The target is an ESX-1 secretion-associated protein from Actinomycetes.

Target sequence: MSLTLTDQDKSTLRTAAYGAVSLLAAATDSPHRVATQGSIALASATGPIGHVLAAKSGDINLYGKTVAELADQVLPALTASVALLGPDADDFRTTIQVAIEAATQGQDSPVLAEMSRKITAALS

Starting nanobody binder, numbered sequentially: QVQLVESGGGLVQPGGSLRLSCVDSRSISSLDFRNWYRQAPGKERELVAALILNSIPYYADSVKGRFTISRDNAKNTVYLQMRDLKPEDTAVYYCNLGSLLRPGDDPWGQGTQVTVSS

In silico complex, binder last:
């Protein structure tokens, strides 16, 4: 890893990643299953970014009373995570895409697909 | 040990109301998913309502507009307010806890019976 991550950087990464899983859960009629499968995928990630995401920490700051409010928090956090990682961002993008696939497996929902596209766009 | 206790079920006439409670022995976290499921005899357990991240409500289409999920964090309690009850709402109702930080550690309550009949 070419950058040393501060505690705040790690909090930003965890908030963005678990926030993305939460957005998917809020966009489905199976929120418990989606949240569980997505979180397992994040916790199973390997490598330097995977170790940051697998750490069980109380520094995840997710809030919002609606899906729209949650998206307004999470989508910018994903973009900020890519920016702070710079050359290491591809590992983070791949980790999030694996979690999306795990969370959405076996579902063919236009709403879920659109949320997945928004998350992917935020990572670019 | 995690203990989830449902209460508030009973026998009620069609059009009636009940309020279910689910008390958790632990403090409710902002990263929790609080779920109400129901299971009628001979049917699979189905999700009825959820409180996503302890804040965002979800309702199954069959109960939307009739049921309201809410919480009282000071009492570690999640409520399901049921109005305009119908015979097809007859089931055992279960609460369940999910967590982003402990996926797969999903404690369930014992259930509370709701019976809607004439």
């Amino acid at each position: 890893m070419s950058l040393t991550l501060t505690d705040q950087d790690k909090s930003t990464l965890r908030t963005a990643a678990y926030g993305a899983v939460s957005l998917l859960a809020a966009a489905t009629d199976s929120p418990h299953r989606v949240a569980t499968q997505g979180s397992i995928a994040l916790a199973s990630a390997t490598g330097p970014i995977g170790h940051v995401l697998a750490a069980k920490s109380g520094d995840i700051n997710l809030y919002g009373k609606t899906v729209a409010e949650l998206a307004d928090q999470v989508l910018p956090a994903l973009t900020a995570s890519v920016a702070l990682l710079g050359p290491d961002a591809d590992d983070f993008r791949t980790t999030i895409q694996v979690a999306i696939e795990a969370a959405t497996q076996g579902q063919d929902s236009p709403v879920l697909a659109e949320m997945s596209r928004k998350i992917t766009a935020a990572l670019s | 040990q995690v203990q989830l206790v449902e209460s508030g079920g009973g026998l009620v006439q069609p059009g009636g109301s009940l309020r279910l409670s689910c008390v958790d022995s632990r403090s409710i976290s902002s990263l929790d998913f609080r779920n109400w499921y129901r299971q009628a005899p001979g049917k699979e357990r189905e999700l009825v309502a959820a409180l996503i991240l302890n804040s965002i409500p979800y309702y199954a289409d069959s109960v939307k507009g009739r049921f309201t999920i809410s919480r009282d964090n000071a009492k570690n309690t999640v409520y399901l307010q049921m109005r305009d009850l119908k015979p097809e709402d007859t089931a055992v109702y279960y609460c369940n806890l999910g967590s982003l930080l402990r996926p797969g550690d999903d404690p369930w309550g014992q259930g509370t019976q709701v019976t809607v009949s004439s």

All structures and changes in binding here are predictions, not measurements.

Problem: In the binder's CDR2, Ser55 grazes target Gly64 and Lys65, while Ile56 rests against target Lys65, Thr66, Val67 and Leu70. Does Ser55Thr/Ile56Tyr weaken or strengthen predicted binding?

Solution: It weakens predicted binding greatly, leaving no reliable pose. Tyrosine may be too bulky for the isoleucine's site, but neither substitution is tested alone.

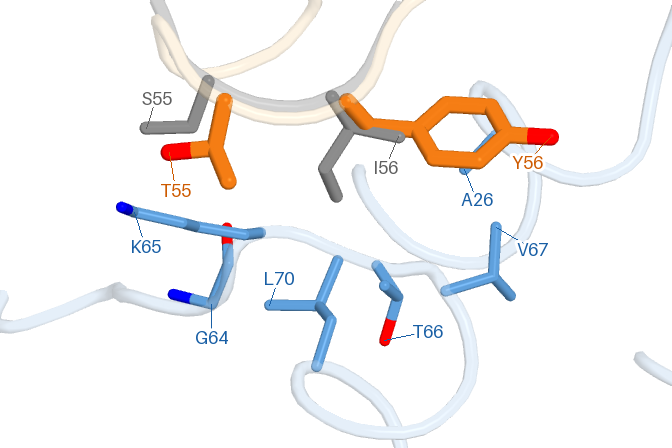
Ser55Thr/Ile56Tyr laid onto the parent's pose, with old side chains gray, new ones orange, and target residues including Lys65, Thr66 and Leu70 blue. Dashes in these pictures mark polar contacts in a single prediction; the discussion ignores those that don't recur across predictions.

Problem: Binder Ile28, in CDR1, has no stable target contact, and Ser55 only brushes target Gly64 and Lys65. What's the verdict on Ile28Ser/Ser55Arg?

Solution: Favorable: predicted binding is stronger, and this mutant becomes the parent. Arg55 hydrogen-bonds to the backbone of target Leu62 and Gly64 and lies against Tyr63, although binder Leu100 loses its backbone hydrogen bond to target Ser39. Ser28 makes no stable contact, but its contribution cannot be separated from the arginine's.

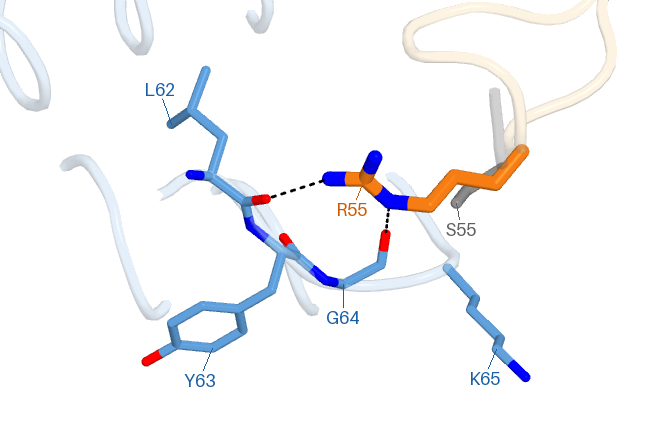
Ser55Arg beside target Leu62, Tyr63, Gly64 and Lys65.

Problem: Binder Gly98, in CDR3, scarcely reaches target His32. How does Gly98Leu affect modelled affinity?

Solution: Modelled affinity decreases, so the parent stays. Leu98 meets target His32, Ala35 and Thr36, but its neighbors rearrange: binder Leu100 trades target Tyr18 for Ala35, binder Pro103 leaves target Thr36, and binder Asp106 loses its packing against target His32. In this parent, those shifts may outweigh the added contact.

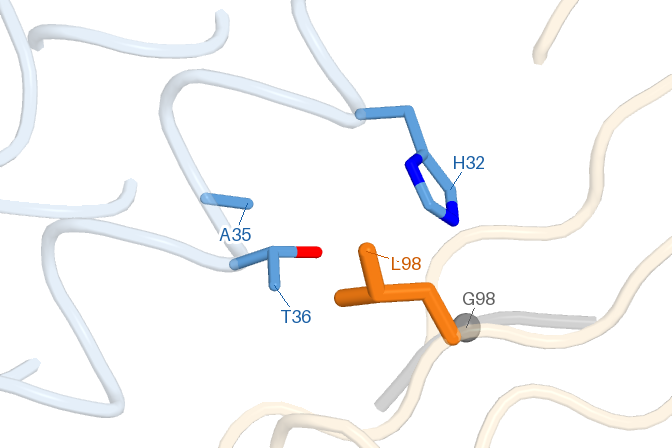
Gly98Leu with target His32, Ala35 and Thr36.

Problem: In CDR2, binder Leu53 touches target Ser22, Leu62 and Leu70. Binder Tyr58 lies against target Asp29 and Pro31 and hydrogen-bonds to the Asp29 backbone. Is predicted binding worse or better with Leu53Tyr/Tyr58Asp?

Solution: Far worse in the prediction, with no trustworthy pose. Tyr53 may crowd its site, and Asp58 would replace an aromatic ring with negative charge near target Asp29. Either could be responsible.

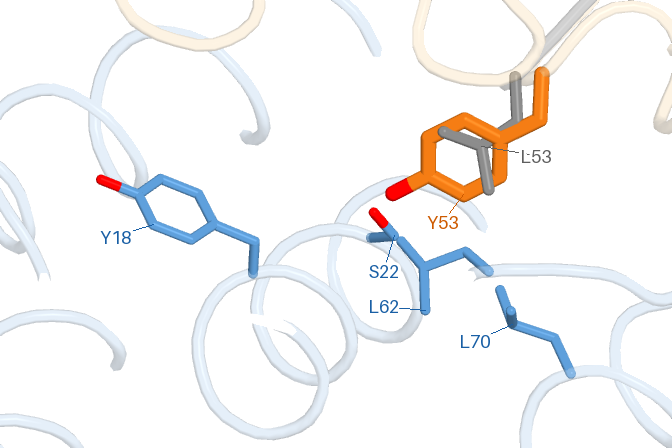
Leu53Tyr laid onto the parent's pose, near target Tyr18, Ser22, Leu62 and Leu70.

Problem: Binder Pro103, in CDR3, sits on a target helix at Thr36, Ser39 and Ile40. In which direction, if any, does Pro103Tyr move computed binding?

Solution: Downward: computed binding deteriorates. Tyr103 keeps target Ser39 and Ile40 but loses Thr36, and binder Asp106 lets go of target His32. Gains at binder Leu100 and Leu101 do not compensate, suggesting that the rigid proline helps position the loop.

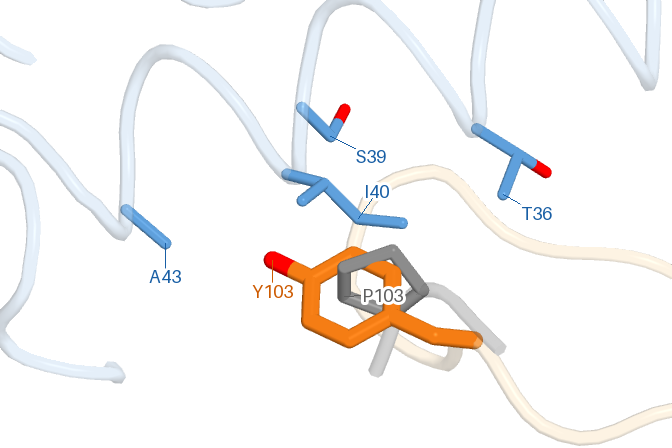
Pro103Tyr with target Thr36, Ser39, Ile40 and Ala43.

Problem: Binder Asn35, in CDR1, contacts target His32, and binder Leu100, in CDR3, contacts target Tyr18. Quick check on Asn35Ser/Leu100Phe: gain, loss, or wash?

Solution: A large predicted loss, and the binder cannot be placed with confidence. Serine may fall short of the histidine, or phenylalanine may need more room than the leucine leaves.

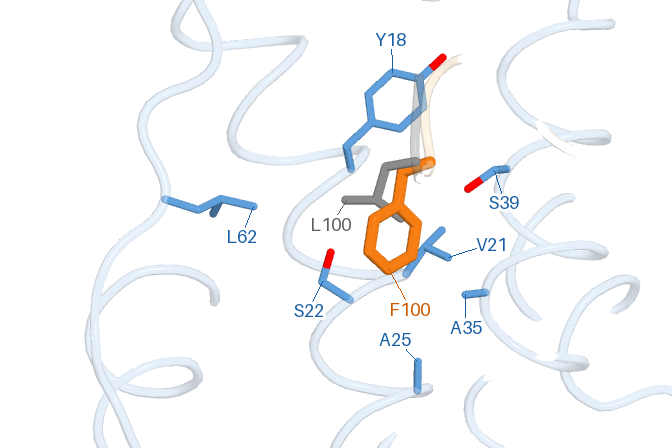
Leu100Phe among target Tyr18, Val21, Ser22, Ala35 and Ser39.

Problem: Binder Gly98 skims target His32, while binder Leu100 leans on target Tyr18. Does Gly98Gln/Leu100Phe weaken or strengthen the modelled association?

Solution: It sharply weakens the modelled association. Gln98 hydrogen-bonds to target Thr36, and Phe100 reaches target Val21, Ser22, Ala35 and Ser39. However, binder Phe33, Leu47 and Ile52 lose target Ala25, Pro31 and Ala26, respectively. The larger side chains may pry the neighboring hydrophobic patch apart.

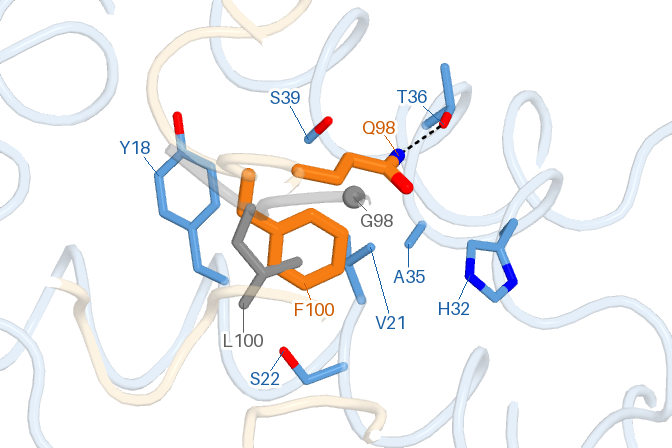
Gly98Gln/Leu100Phe with target Tyr18, Val21, His32, Thr36 and Ser39.

Problem: Binder Gly98 hardly meets target His32, whereas Asp106, also in CDR3, lies against that histidine and hydrogen-bonds to it. What's the verdict on Gly98Phe/Asp106Thr?

Solution: Unfavorable: weaker binding is predicted. Phe98 covers target His32, Ala35 and Thr36, but Thr106 makes no lasting contact. Losing the aspartate's hydrogen bond is a plausible cost, though the ring's bulk could also matter.

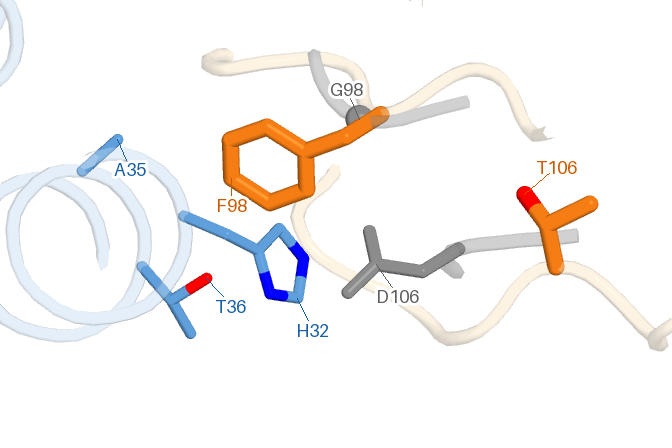
Gly98Phe/Asp106Thr beside target His32, Ala35 and Thr36.

Problem: Binder Leu53 nestles against target Ser22, Leu62 and Leu70. What effect does Leu53Asn have on computed affinity?

Solution: Computed affinity increases, and this mutant becomes the parent. Asn53 hydrogen-bonds to target Ser22 and still touches Leu62. Binder Ser30 gains hydrogen bonds to the backbone of target Ile60 and Leu62, while binder Arg55 loses its bond to target Gly64. The amide probably suits the serine hydroxyl better than leucine does, and may let CDR1 settle closer.

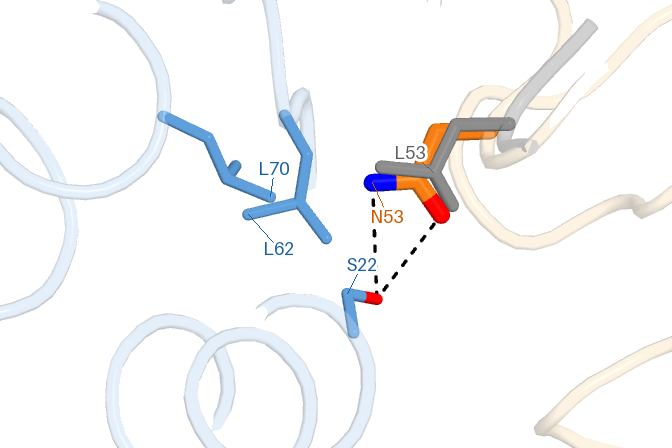
Leu53Asn with target Ser22, Leu62 and Leu70.

Problem: In the binder's CDR3, Gly104 grazes target Thr36, and Asp106 hydrogen-bonds to target His32. Is predicted binding worse or better with Gly104Arg/Asp106Ser?

Solution: It is predicted to be worse. Arg104 reaches target Ile40, but Ser106 holds no contact, and binder framework residue Tyr37 loses its packing against target His32. This again suggests that the histidine's partners matter, although the arginine may share the blame.

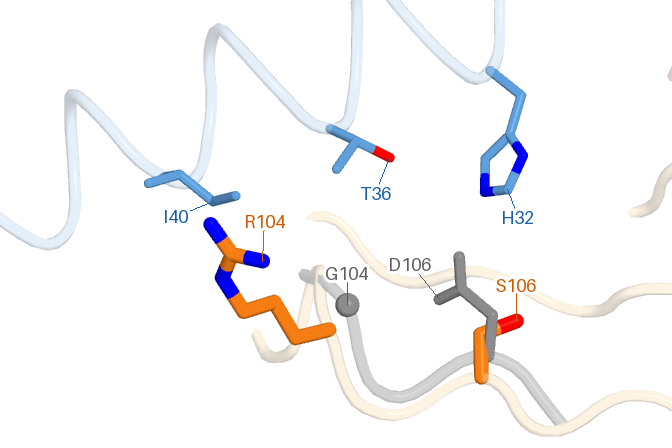
Gly104Arg/Asp106Ser near target His32, Thr36 and Ile40.

Problem: In the current parent, neither Gly98 nor Ser99 steadily contacts the target. Which way, if any, does Gly98Leu/Ser99Asn move modelled binding?

Solution: Upward: modelled binding improves, and both substitutions are carried forward. Leu98 rests on target His32 and Ala35, while Asn99 has no steady contact. Gly98Leu alone fared worse earlier, but here binder Leu100 keeps target Tyr18. Asn99, the inherited Asn53, or both may help the loop accommodate the leucine.

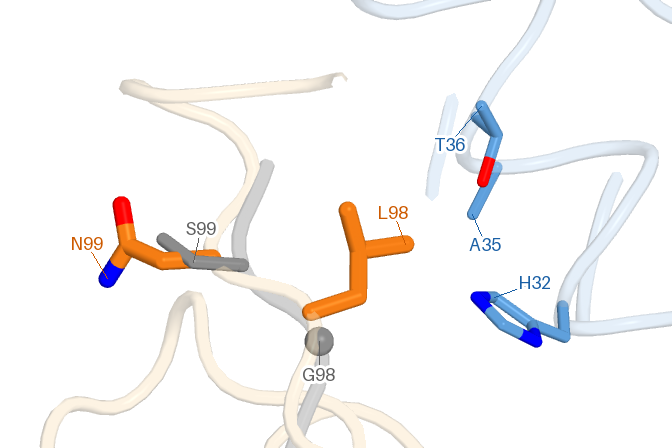
Gly98Leu/Ser99Asn with target His32, Ala35 and Thr36.

Problem: Binder Tyr58 touches target Asp29 and Pro31 and bonds to the Asp29 backbone. Binder Leu100 sits among target Tyr18, Ala35 and Ser39. Is Tyr58Pro/Leu100Tyr a gain, a loss, or a wash?

Solution: A heavy computed loss, without a dependable pose. Proline cannot supply the tyrosine's hydrogen bond, and a ring at binder position 100 may crowd the target helices. Their separate effects are unknown.

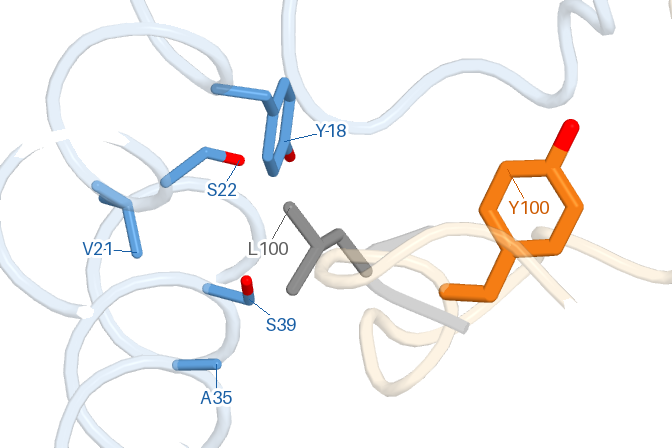
Leu100Tyr among target Tyr18, Val21, Ser22, Ala35 and Ser39.

Problem: Binder Asp106 hydrogen-bonds to target His32. Does Asp106Glu weaken or strengthen the predicted association?

Solution: Neither: the prediction is about the same, so the parent stays. Glu106 keeps the bond to target His32 and adds one to Thr36. Retaining a carboxylate seems sufficient, and the longer chain's flexibility may offset the extra bond.

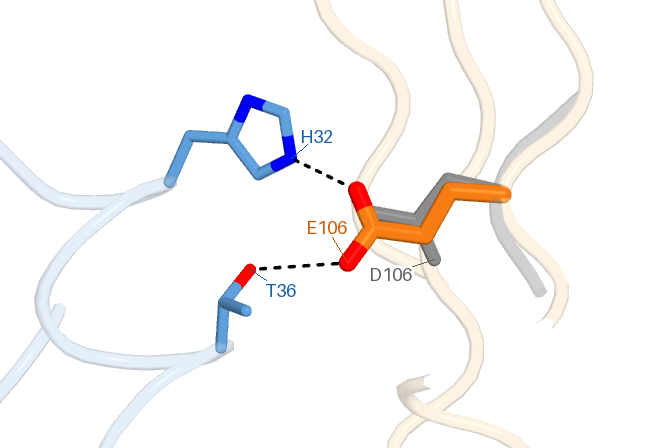
Asp106Glu beside target His32 and Thr36.

Problem: Binder Asn35 lies against target His32. What's the verdict on Asn35Tyr?

Solution: Unfavorable: binding is expected to weaken. Tyr35 touches target Pro31 as well as His32, so the contacts do not explain the result. A large ring may fit poorly among the histidine's other partners.

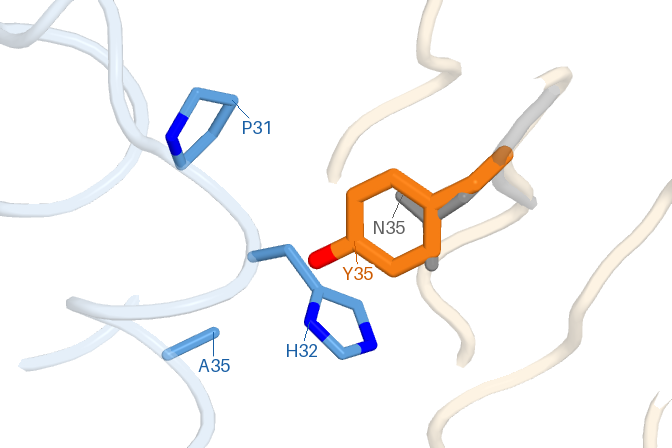
Asn35Tyr with target Pro31, His32 and Ala35.

Problem: Binder Leu31, in CDR1, contacts target Ile60, and binder Asn96, in CDR3, hydrogen-bonds to target His32. How does Leu31Phe/Asn96Thr affect predicted affinity?

Solution: There is no discernible effect on predicted affinity, and neither substitution is kept. Phe31 retains target Ile60 and adds Tyr18, while Thr96 only brushes target His32. Extra packing may balance the lost hydrogen bond, or both may matter little.

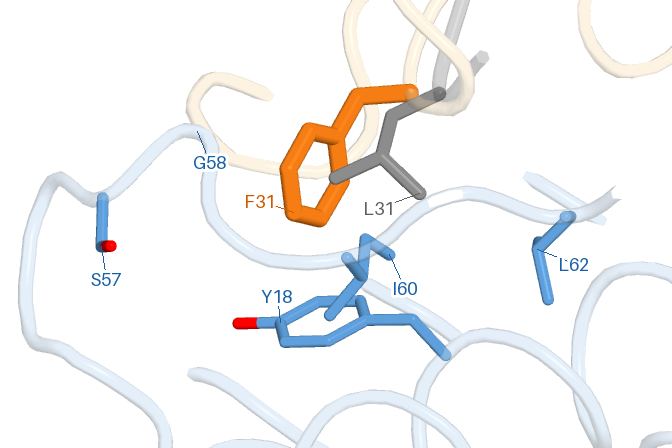
Leu31Phe near target Tyr18, Ile60 and Leu62.

Problem: Binder Arg55 now rests on target Tyr63 and Gly64, and binder Arg102, in CDR3, sits near the similarly charged target Lys56. Is modelled binding worse or better with Arg55Ser/Arg102Ser?

Solution: Neither: modelled binding is essentially unchanged, and the parent stays. Ser55 hydrogen-bonds to the backbone of target Gly64, and Ser102 has no stable contact. Relief of charge repulsion may offset lost packing, or neither arginine may contribute much here.

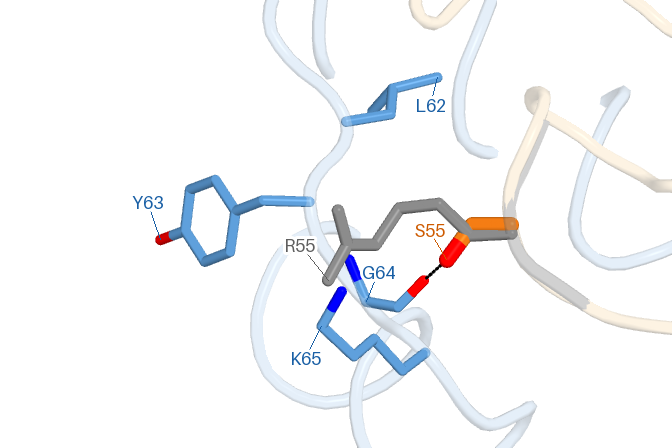
Arg55Ser beside target Leu62, Tyr63, Gly64 and Lys65.

The best design carries Ile28Ser/Leu53Asn/Ser55Arg/Gly98Leu/Ser99Asn. It is predicted to bind far better than the starting nanobody, and its interface is modelled with confidence.

Final sequence: QVQLVESGGGLVQPGGSLRLSCVDSRSSSSLDFRNWYRQAPGKERELVAALINNRIPYYADSVKGRFTISRDNAKNTVYLQMRDLKPEDTAVYYCNLLNLLRPGDDPWGQGTQVTVSS

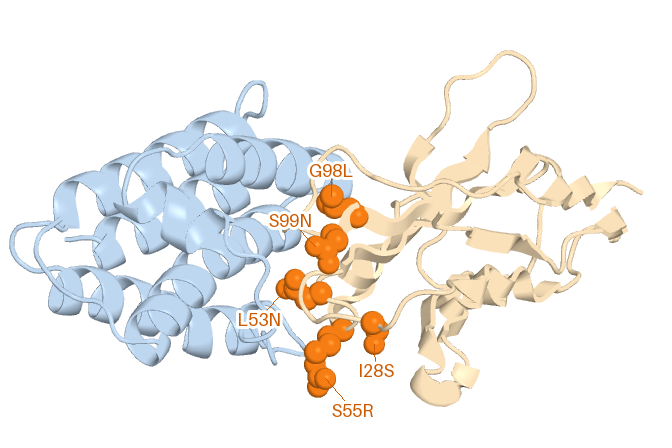
The final complex, with the target pale blue, the binder pale orange and side chains that differ from the start as orange spheres.

The predictions favor a binder that surrounds target His32 without crowding it. Binder Asn35, Tyr37, Asn96, Leu98 and Asp106 all meet this histidine. Position 106 does well with either aspartate or glutamate, while leucine at 98 is favored only in the design that also has Asn53 and Asn99.

Hydrophobic contact with the target helices comes from binder Phe33, Leu47, Ile52, Leu100, Leu101 and Pro103. In CDR2, the predictions favor a small polar asparagine at 53 to pair with target Ser22, along with keeping the aliphatic Ile56 and the hydrogen-bonding ring of Tyr58. Binder Ser30 and Arg55 engage the target loop from Ile60 to Gly64, though serine at 55 does about as well when paired with Ser102.

The predictions disfavor tyrosine at binder positions 35 and 103. They also argue against aromatic rings at 53, 56 and 100, replacing Tyr58, and removing the acid at 106, although those warnings all come from paired substitutions. New contacts appear most useful when they leave the surrounding packing largely intact.